# Designing a minibinder against a phosphotyrosine protein phosphatase I domain-containing protein

The target is a phosphotyrosine protein phosphatase I domain-containing protein from unclassified Betaproteobacteria.

Target sequence: MPYKRKAHVLFVGSGDVCRALLAAAFANSIGAAWMEARAAALHDAPLAPEPSCALAGIDLPDQTLHRLDQANIAWADLIVTLDEAADSACPALPATVQKRCYPFPQPENSAGLRRVRAAIKQRVEGMIGGMQMMS

Starting binder sequence: MSLIERFKENKDSKKEFRQNFELWVKFEGIEDISKEQLVEEARENLKNKGIDISPEELYYILFAD

Modelled complex:
């Protein structure tokens, strides 16, 4: 039986926002019974007009890109950083918000991006399994 | 392999297990019941998933520092 409400999960990446966008997309699709997810860039990050995965033709559902800001931190139950730079840049969190770091490499090409996508999916499947075990 | 053996092999798994427990407690709205009762509720959830664990082991996993 799923949680009584969805866990609010903020996936945060530095640099290549595609990792965060992919993680949130998987969490909101295959993990929809357990999670409601947002993808976020670091608060001050400059952003390209198009994420690298869109430019590489990786299928990615429409979603809003958020920022690691006070409003999104207040919304979250769990913040998941997707690289060590994002983890280091994460501010102090309220006691109500838990944090994990699941680092993924920044891909160098389309094949690397597809490998990172598969690894992110596998990690989200692991998150689902852990939440399911406890519920 | 037991949960304790699993967590000895991977300390991040124990941290995540505690986090998932804390989320479940929060969403059930039962933060205020005794730790012993929380252990029994979590044991029932785990038993329903095919995982048998003693109350003493689970108490240690969830609450020991």
């Amino acid at each position: 039986m799923p949680y009584k409400r969805k866990a609010h999960v903020l996936f945060v990446g530095s640099g290549d926002v595609c990792r965060a966008l992919l993680a949130a997309a998987f969490a909101n699709s295959i993990g929809a019974a357990w999670m409601e997810a947002r993808a976020a860039a670091l608060h001050d990050a400059p952003l390209a007009p198009e994420p690298s995965c869109a430019l590489a033709g990786i299928d990615l559902p429409d979603q809003t890109l958020h920022r690691l800001d006070q409003a999104n931190i207040a919304w979250a139950d769990l913040i998941v950083t997707l690289d060590e730079a994002a983890d280091s840049a994460c501010p102090a969190l309220p006691a109500t918000v838990q944090k994990r770091c699941y680092p993924f490499p920044q891909p160098e090409n389309s094949a690397g991006l597809r490998r990172v996508r598969a690894a992110i999916k596998q990690r989200v499947e692991g998150m689902i399994g852990g939440m399911q075990m406890m519920s | 392999m037991s949960l304790i053996e699993r967590f000895k092999e991977n300390k991040d798994s124990k941290k995540e297990f505690r986090q998932n427990f804390e989320l479940w407690v929060k969403f059930e709205g039962i933060e205020d019941i005794s730790k012993e009762q929380l252990v029994e509720e979590a044991r029932e959830n785990l038993k329903n998933k095919g995982i048998d664990i003693s109350p003493e082991e689970l108490y240690y996993i969830l609450f020991a520092d």

All structures and binding outcomes here are computed predictions, untested by experiment.

## Round 1

How do Gln19Pro and Glu22Val affect the starting binder, which is the initial reference?

Result: Predicted binding is greatly reduced. In the binder's second helix, Gln19 hydrogen-bonds to the target's Arg100 and Lys99 backbone, and Glu22 to the target's Gln98. Neither new side chain can make these bonds, and proline may distort the helix. The variant cannot be placed reliably and is dropped.

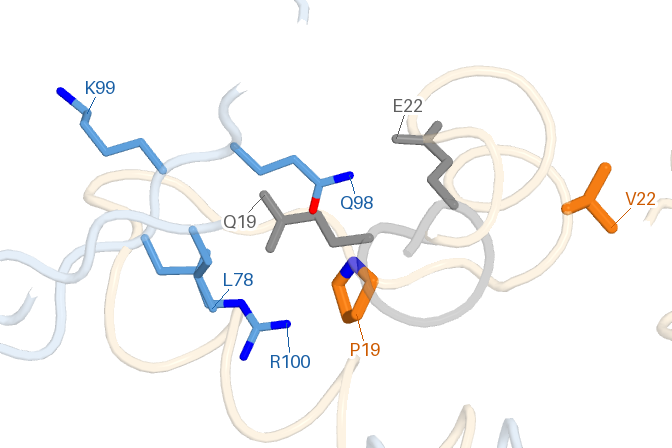
Gln19Pro and Glu22Val, laid onto the reference pose near target Gln98, Lys99 and Arg100, with old side chains gray, new ones orange and target residues blue. Here and below, any dashes link polar atoms that lie close in one sampled model; only those that persist from model to model count as bonds in the text.

## Round 2

What do Glu22Arg and Phe27Leu do in that same helix?

Result: The predicted effect is positive. Arg22 keeps the hydrogen bond to the target's Gln98 and also lies against it. Leu27 retains phenylalanine's contacts with target Tyr3, Arg5 and Ala7 but leaves Asp77. Arginine's longer reach or leucine's smaller bulk may improve the fit. Both replacements enter the reference.

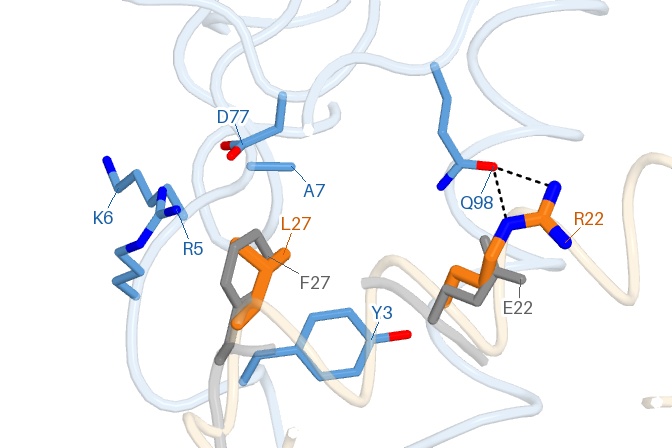
Phe27Leu and Glu22Arg with target Tyr3, Arg5, Ala7, Asp77 and Gln98.

## Round 3

What follows from Asn20Asp and, in the third helix, Ala42Leu?

Result: Predicted affinity rises. Binder position 20 exchanges a neutral hydrogen bond to the target's Arg100 for a salt bridge, staying against Gly130 and Met134. Leu42 reaches the target's Met134, with which alanine has no steady contact. Charge pairing and hydrophobic contact could each contribute, and both replacements are carried forward.

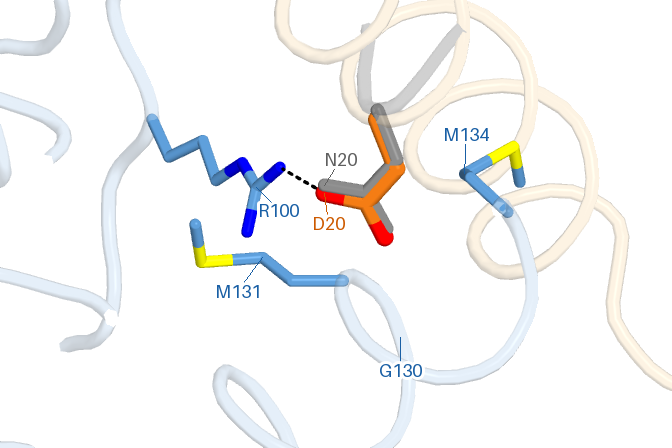
Asn20Asp with target Arg100, Gly130, Met131 and Met134.

## Round 4

How does the binder respond to Asp20Glu and Lys26Leu?

Result: Predicted affinity falls sharply, and the binder sits differently. Asp20's salt bridge to target Arg100 disappears, with Glu20 only grazing the target's N-terminus. Lys26 pairs with target Asp77 and bonds to the Thr96 backbone, whereas Leu26 settles among Met35, Leu78, Met127 and Met131. The salt bridges probably help fix the original orientation. The reference stays.

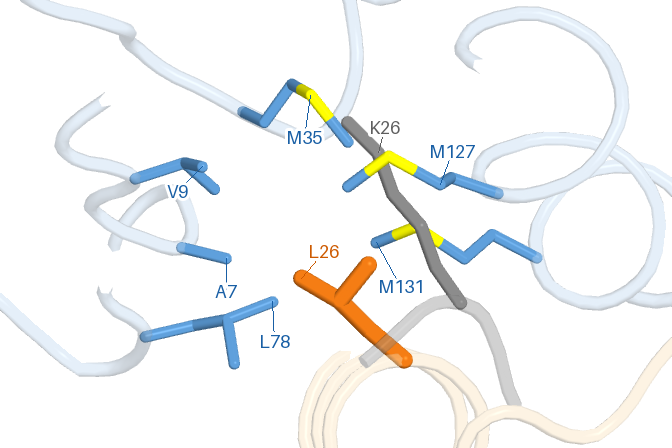
Lys26Leu with target Met35, Leu78, Met127 and Met131, the old binder laid onto the new pose.

## Round 5

What is the effect of Ile4Tyr and Glu28Asp?

Result: Predicted binding is essentially unchanged. Position 4, in the binder's first helix, has no steady target contact with either residue. Asp28, like glutamate, rests against the target's Tyr3 and hydrogen-bonds to the Lys4 backbone, so the shorter acid seems sufficient. Neither replacement is kept.

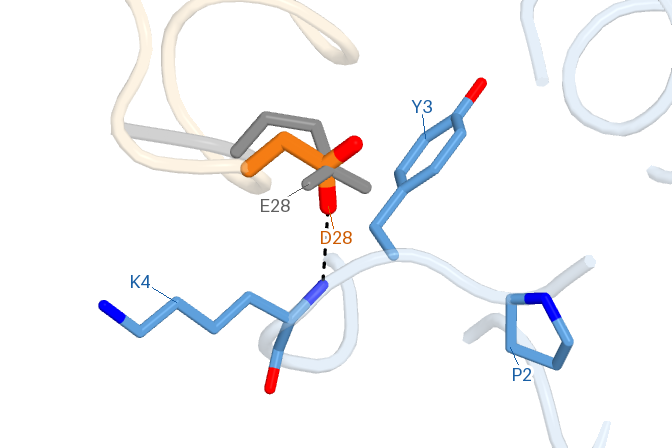
Glu28Asp with target Pro2, Tyr3 and Lys4.

## Round 6

What happens when Glu28Asp is paired with Leu42Asn?

Result: The pair is predicted to be very harmful. Asn42 loses leucine's contact with the target's Met134, and Asp28 now only brushes target Lys4. Because Asp28 is tolerated in round 5, the likelier cause is the shorter, polar asparagine, a poor partner for methionine. The reference stands.

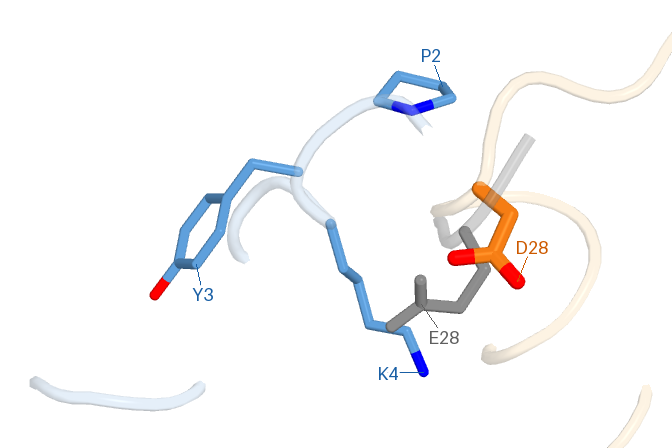
Glu28Asp beside target Pro2, Tyr3 and Lys4.

## Round 7

How do Leu23Ile and Lys26Tyr fare in the second helix?

Result: They are predicted to diminish binding greatly. Ile23 lies against the target's Leu78 and Gln98, which leucine only skims. Tyr26 touches target Thr96 but lacks lysine's hydrogen bond there and its salt bridge to Asp77. As in round 4, losing that charge may matter, though isoleucine's branching could also disturb the helix. Both are discarded.

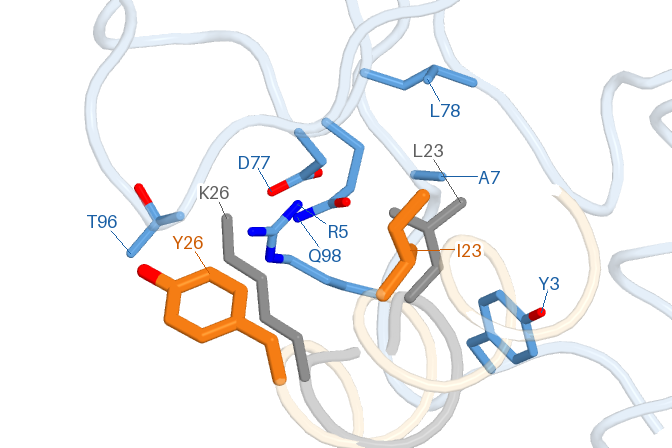
Leu23Ile and Lys26Tyr with target Asp77, Leu78, Thr96 and Gln98.

## Round 8

What comes of Lys8Arg together with Glu28Asp?

Result: The combination is predicted to be harmless, with no clear gain. Neither lysine nor arginine at position 8 in the first helix steadily touches the target. Asp28 preserves glutamate's contacts with target Tyr3 and the Lys4 backbone, which probably explains the similar outcome. The reference is retained.

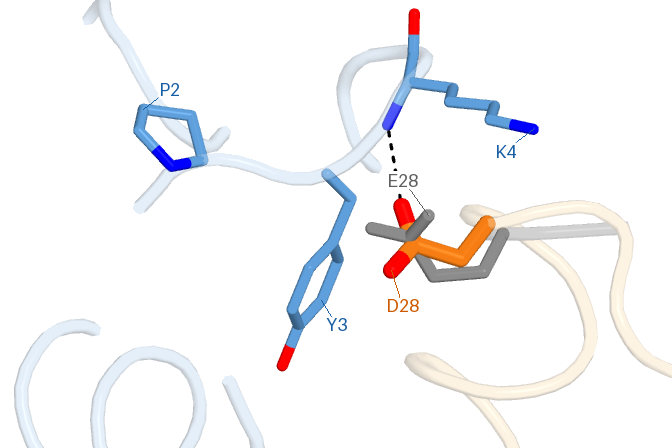
Glu28Asp near target Pro2, Tyr3 and Lys4.

## Round 9

How do the neighboring replacements Leu27Ile and Glu28Asp perform?

Result: Predicted affinity stays about level. Ile27 covers the target's Tyr3, Arg5 and Ala7 as leucine does, and also reaches Asp77. Asp28 still engages target Tyr3 and adds contact with Lys4. This patch appears to accept either aliphatic shape without rewarding the extra contacts. Neither replacement is adopted.

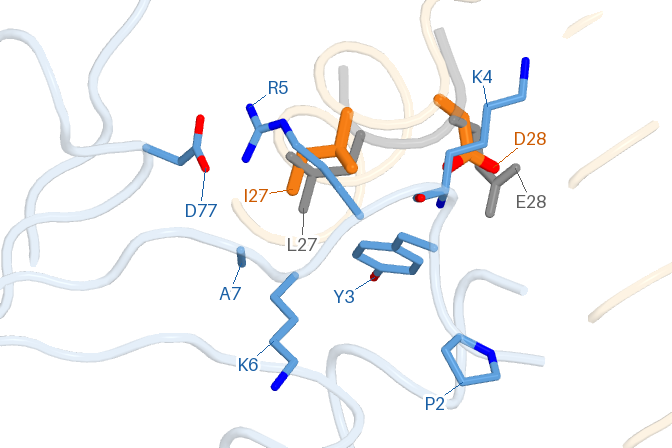
Leu27Ile and Glu28Asp with target Tyr3, Lys4, Arg5, Ala7 and Asp77.

## Round 10

What do Leu42Glu and Lys49Arg do in the third helix?

Result: The predicted effect is strongly negative. Glu42 makes only glancing contact with the target's Met134, where leucine fits closely. Lys49 bonds to the backbone of target Gln132 and Ser135, while Arg49 bonds to that of Gln132 and Met133. A polar residue at 42 is again suspect, though arginine may contribute. The reference holds.

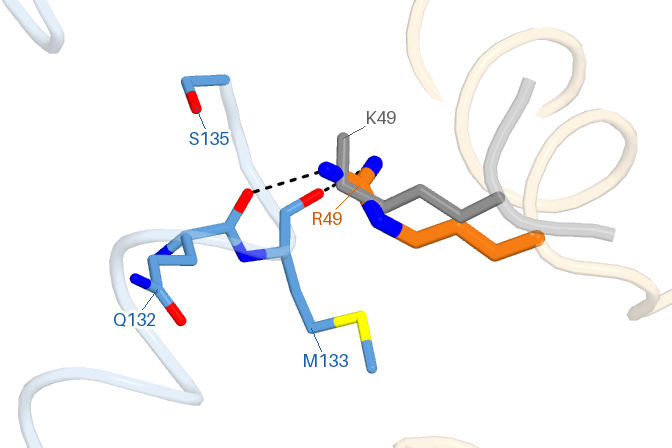
Lys49Arg with target Gln132, Met133 and Ser135.

## Round 11

What is the outcome of Arg6Lys and Leu23Ala?

Result: Predicted binding is much reduced. In the reference, Arg6 in the first helix only grazes the target's Met133, and Leu23 lightly touches Asp77, Leu78, Gln98 and Arg100. The variant has no dependable placement, which the loss of such faint contacts does not explain. Leu23 might fill space or support the binder's fold. Neither replacement is kept.

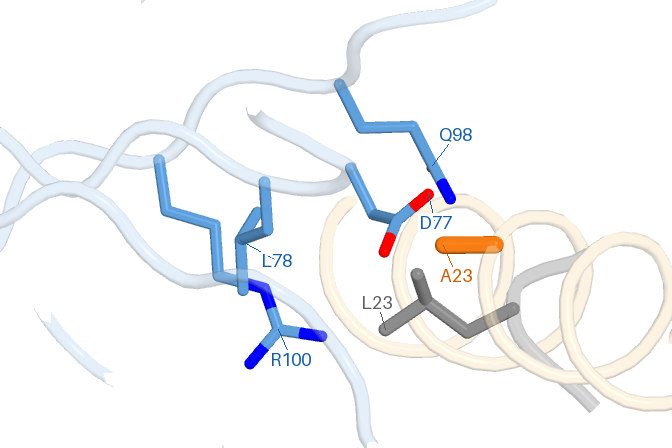
Leu23Ala, laid onto the reference pose, with target Asp77, Leu78, Gln98 and Arg100.

## Round 12

How do Arg22Glu and Glu28Tyr change the picture?

Result: Predicted affinity falls steeply. Arg22 normally bonds to the target's Gln98 and Glu28 to the Lys4 backbone, but this variant's position on the target is uncertain. Glu22 also bonds to Gln98 in the starting design, so the bulky tyrosine may be the greater problem, although it is never tested alone. The reference remains.

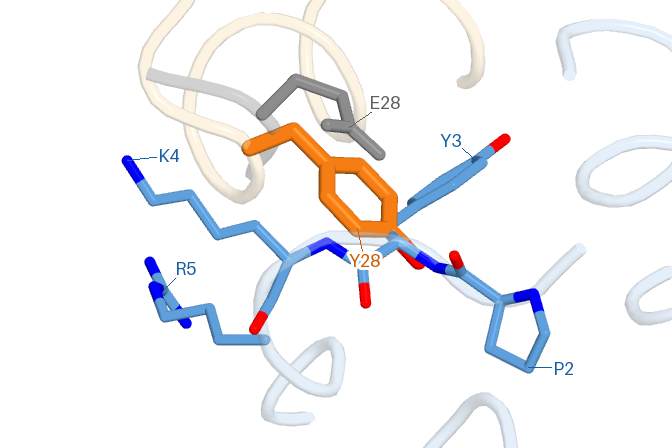
Glu28Tyr, laid onto the reference pose, with target Tyr3, Lys4 and Arg5.

## Round 13

What happens with Leu23His and Lys49Arg?

Result: These are predicted to be highly harmful, and the binder shifts. His23 presses against the target's Leu78, where leucine sits loosely. Arg49 touches target Ser135 but loses lysine's backbone hydrogen bonds, and binder Gln19 and Asp20 lose some contacts too. Both positions may be sensitive to shape, though their effects cannot be separated. The variant is dropped.

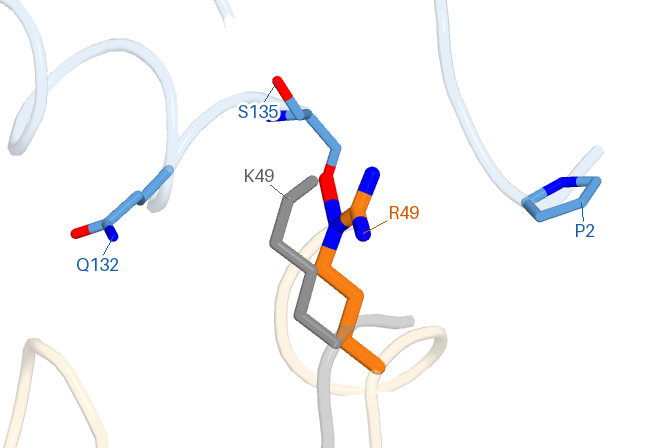
Lys49Arg with target Pro2, Gln132 and Ser135, the old binder laid onto the new pose.

## Round 14

What do Leu46Ile and Lys49Phe bring to the third helix?

Result: The predicted effect is negative. Ile46 keeps leucine's contact with the target's Met133. Phe49 lies against target Gln132 and Met133, but its ring cannot replace lysine's hydrogen bonds to the backbone of Gln132 and Ser135. That is a plausible cost, though isoleucine may share the blame. The reference is unaltered.

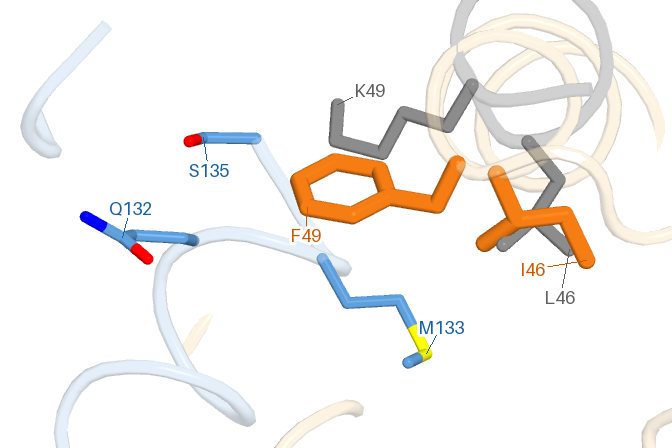
Lys49Phe and Leu46Ile with target Gln132, Met133 and Ser135.

## Round 15

How do Gln19Ile and Leu27Glu affect the interface?

Result: They are predicted to diminish binding. Ile19 stays against the target's Gln98 and Arg100 but loses glutamine's hydrogen bonds. Glu27 keeps leucine's contacts and gains a salt bridge to target Arg5, yet approaches the like-charged Asp77. The lost bonds, the repulsion or both may outweigh the new pairing. Neither replacement is carried forward.

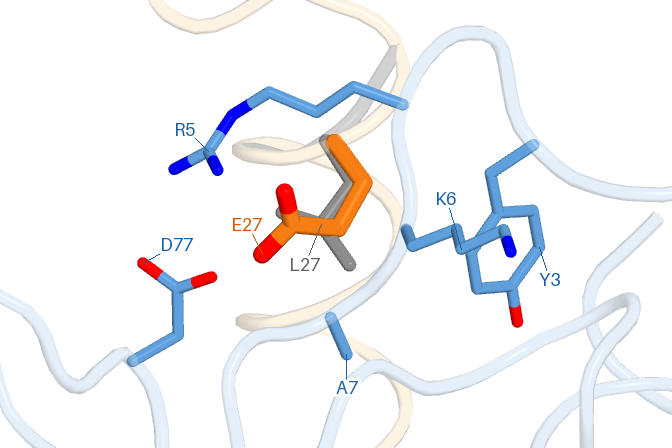
Leu27Glu with target Tyr3, Arg5, Ala7 and Asp77.

## Round 16

What follows from the charge reversals Asp20Arg and Lys49Glu?

Result: Predicted binding is severely reduced, and no trustworthy arrangement of the complex emerges. Arginine at binder position 20 would face the target's Arg100, turning a salt bridge into likely repulsion. Glutamate at 49 cannot donate lysine's hydrogen bonds to the target backbone. Either could be responsible, and the reference stays.

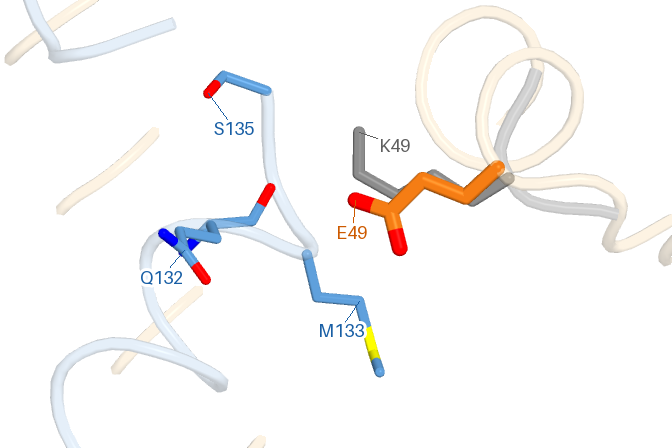
Lys49Glu, laid onto the reference pose, with target Gln132, Met133 and Ser135.

## What the target wants from a binder

The best design is the reference from round 3, carrying Asn20Asp, Glu22Arg, Phe27Leu and Ala42Leu. Its predicted binding is greatly improved over the start, and its interface is modelled with confidence.

Final binder sequence: MSLIERFKENKDSKKEFRQDFRLWVKLEGIEDISKEQLVEELRENLKNKGIDISPEELYYILFAD

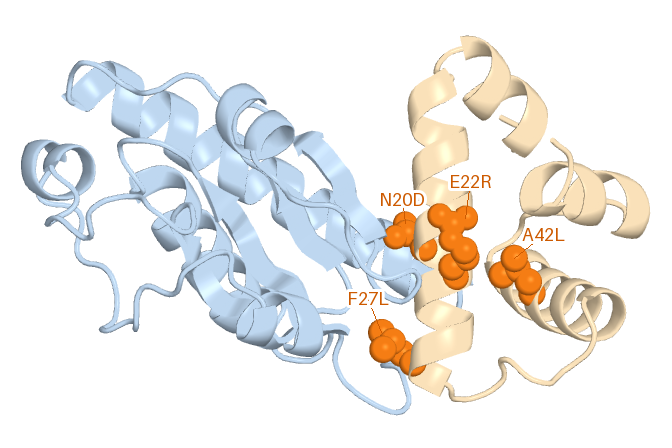
The final complex, with the target pale blue, the binder pale orange and side chains that differ from the start shown as orange spheres.

Because the replacements come in pairs, preferences at single positions are inferences. Along the binder's second helix, the predictions favor polar partners for the target's strands and loops. Gln19 and Arg22 hydrogen-bond along target Gln98 to Arg100, the short acid Asp20 pairs with Arg100, and Lys26 pairs with Asp77. Leucine is preferred at 23, leucine or isoleucine suits 27, and either acid serves at 28.

Around the target's Met133 and Met134, the predictions favor hydrophobic side chains, supplied by binder Leu42 and Leu46. Binder Lys49 adds hydrogen bonds to the backbone of the target's C-terminal end. The binder's Phe17 and Trp24 also meet the methionines, while its Glu16 bonds to target Tyr102 and its Asn45 to the Met134 backbone, but these are never varied.

The predictions argue against polar residues at binder position 42, charge reversal at 20 or 49, and giving up the hydrogen bonds or charges of 19, 26 and 49 for nonpolar contact. Proline at 19, an acid at 27 and a bulky ring at 28 also appear only in designs with weaker predicted binding.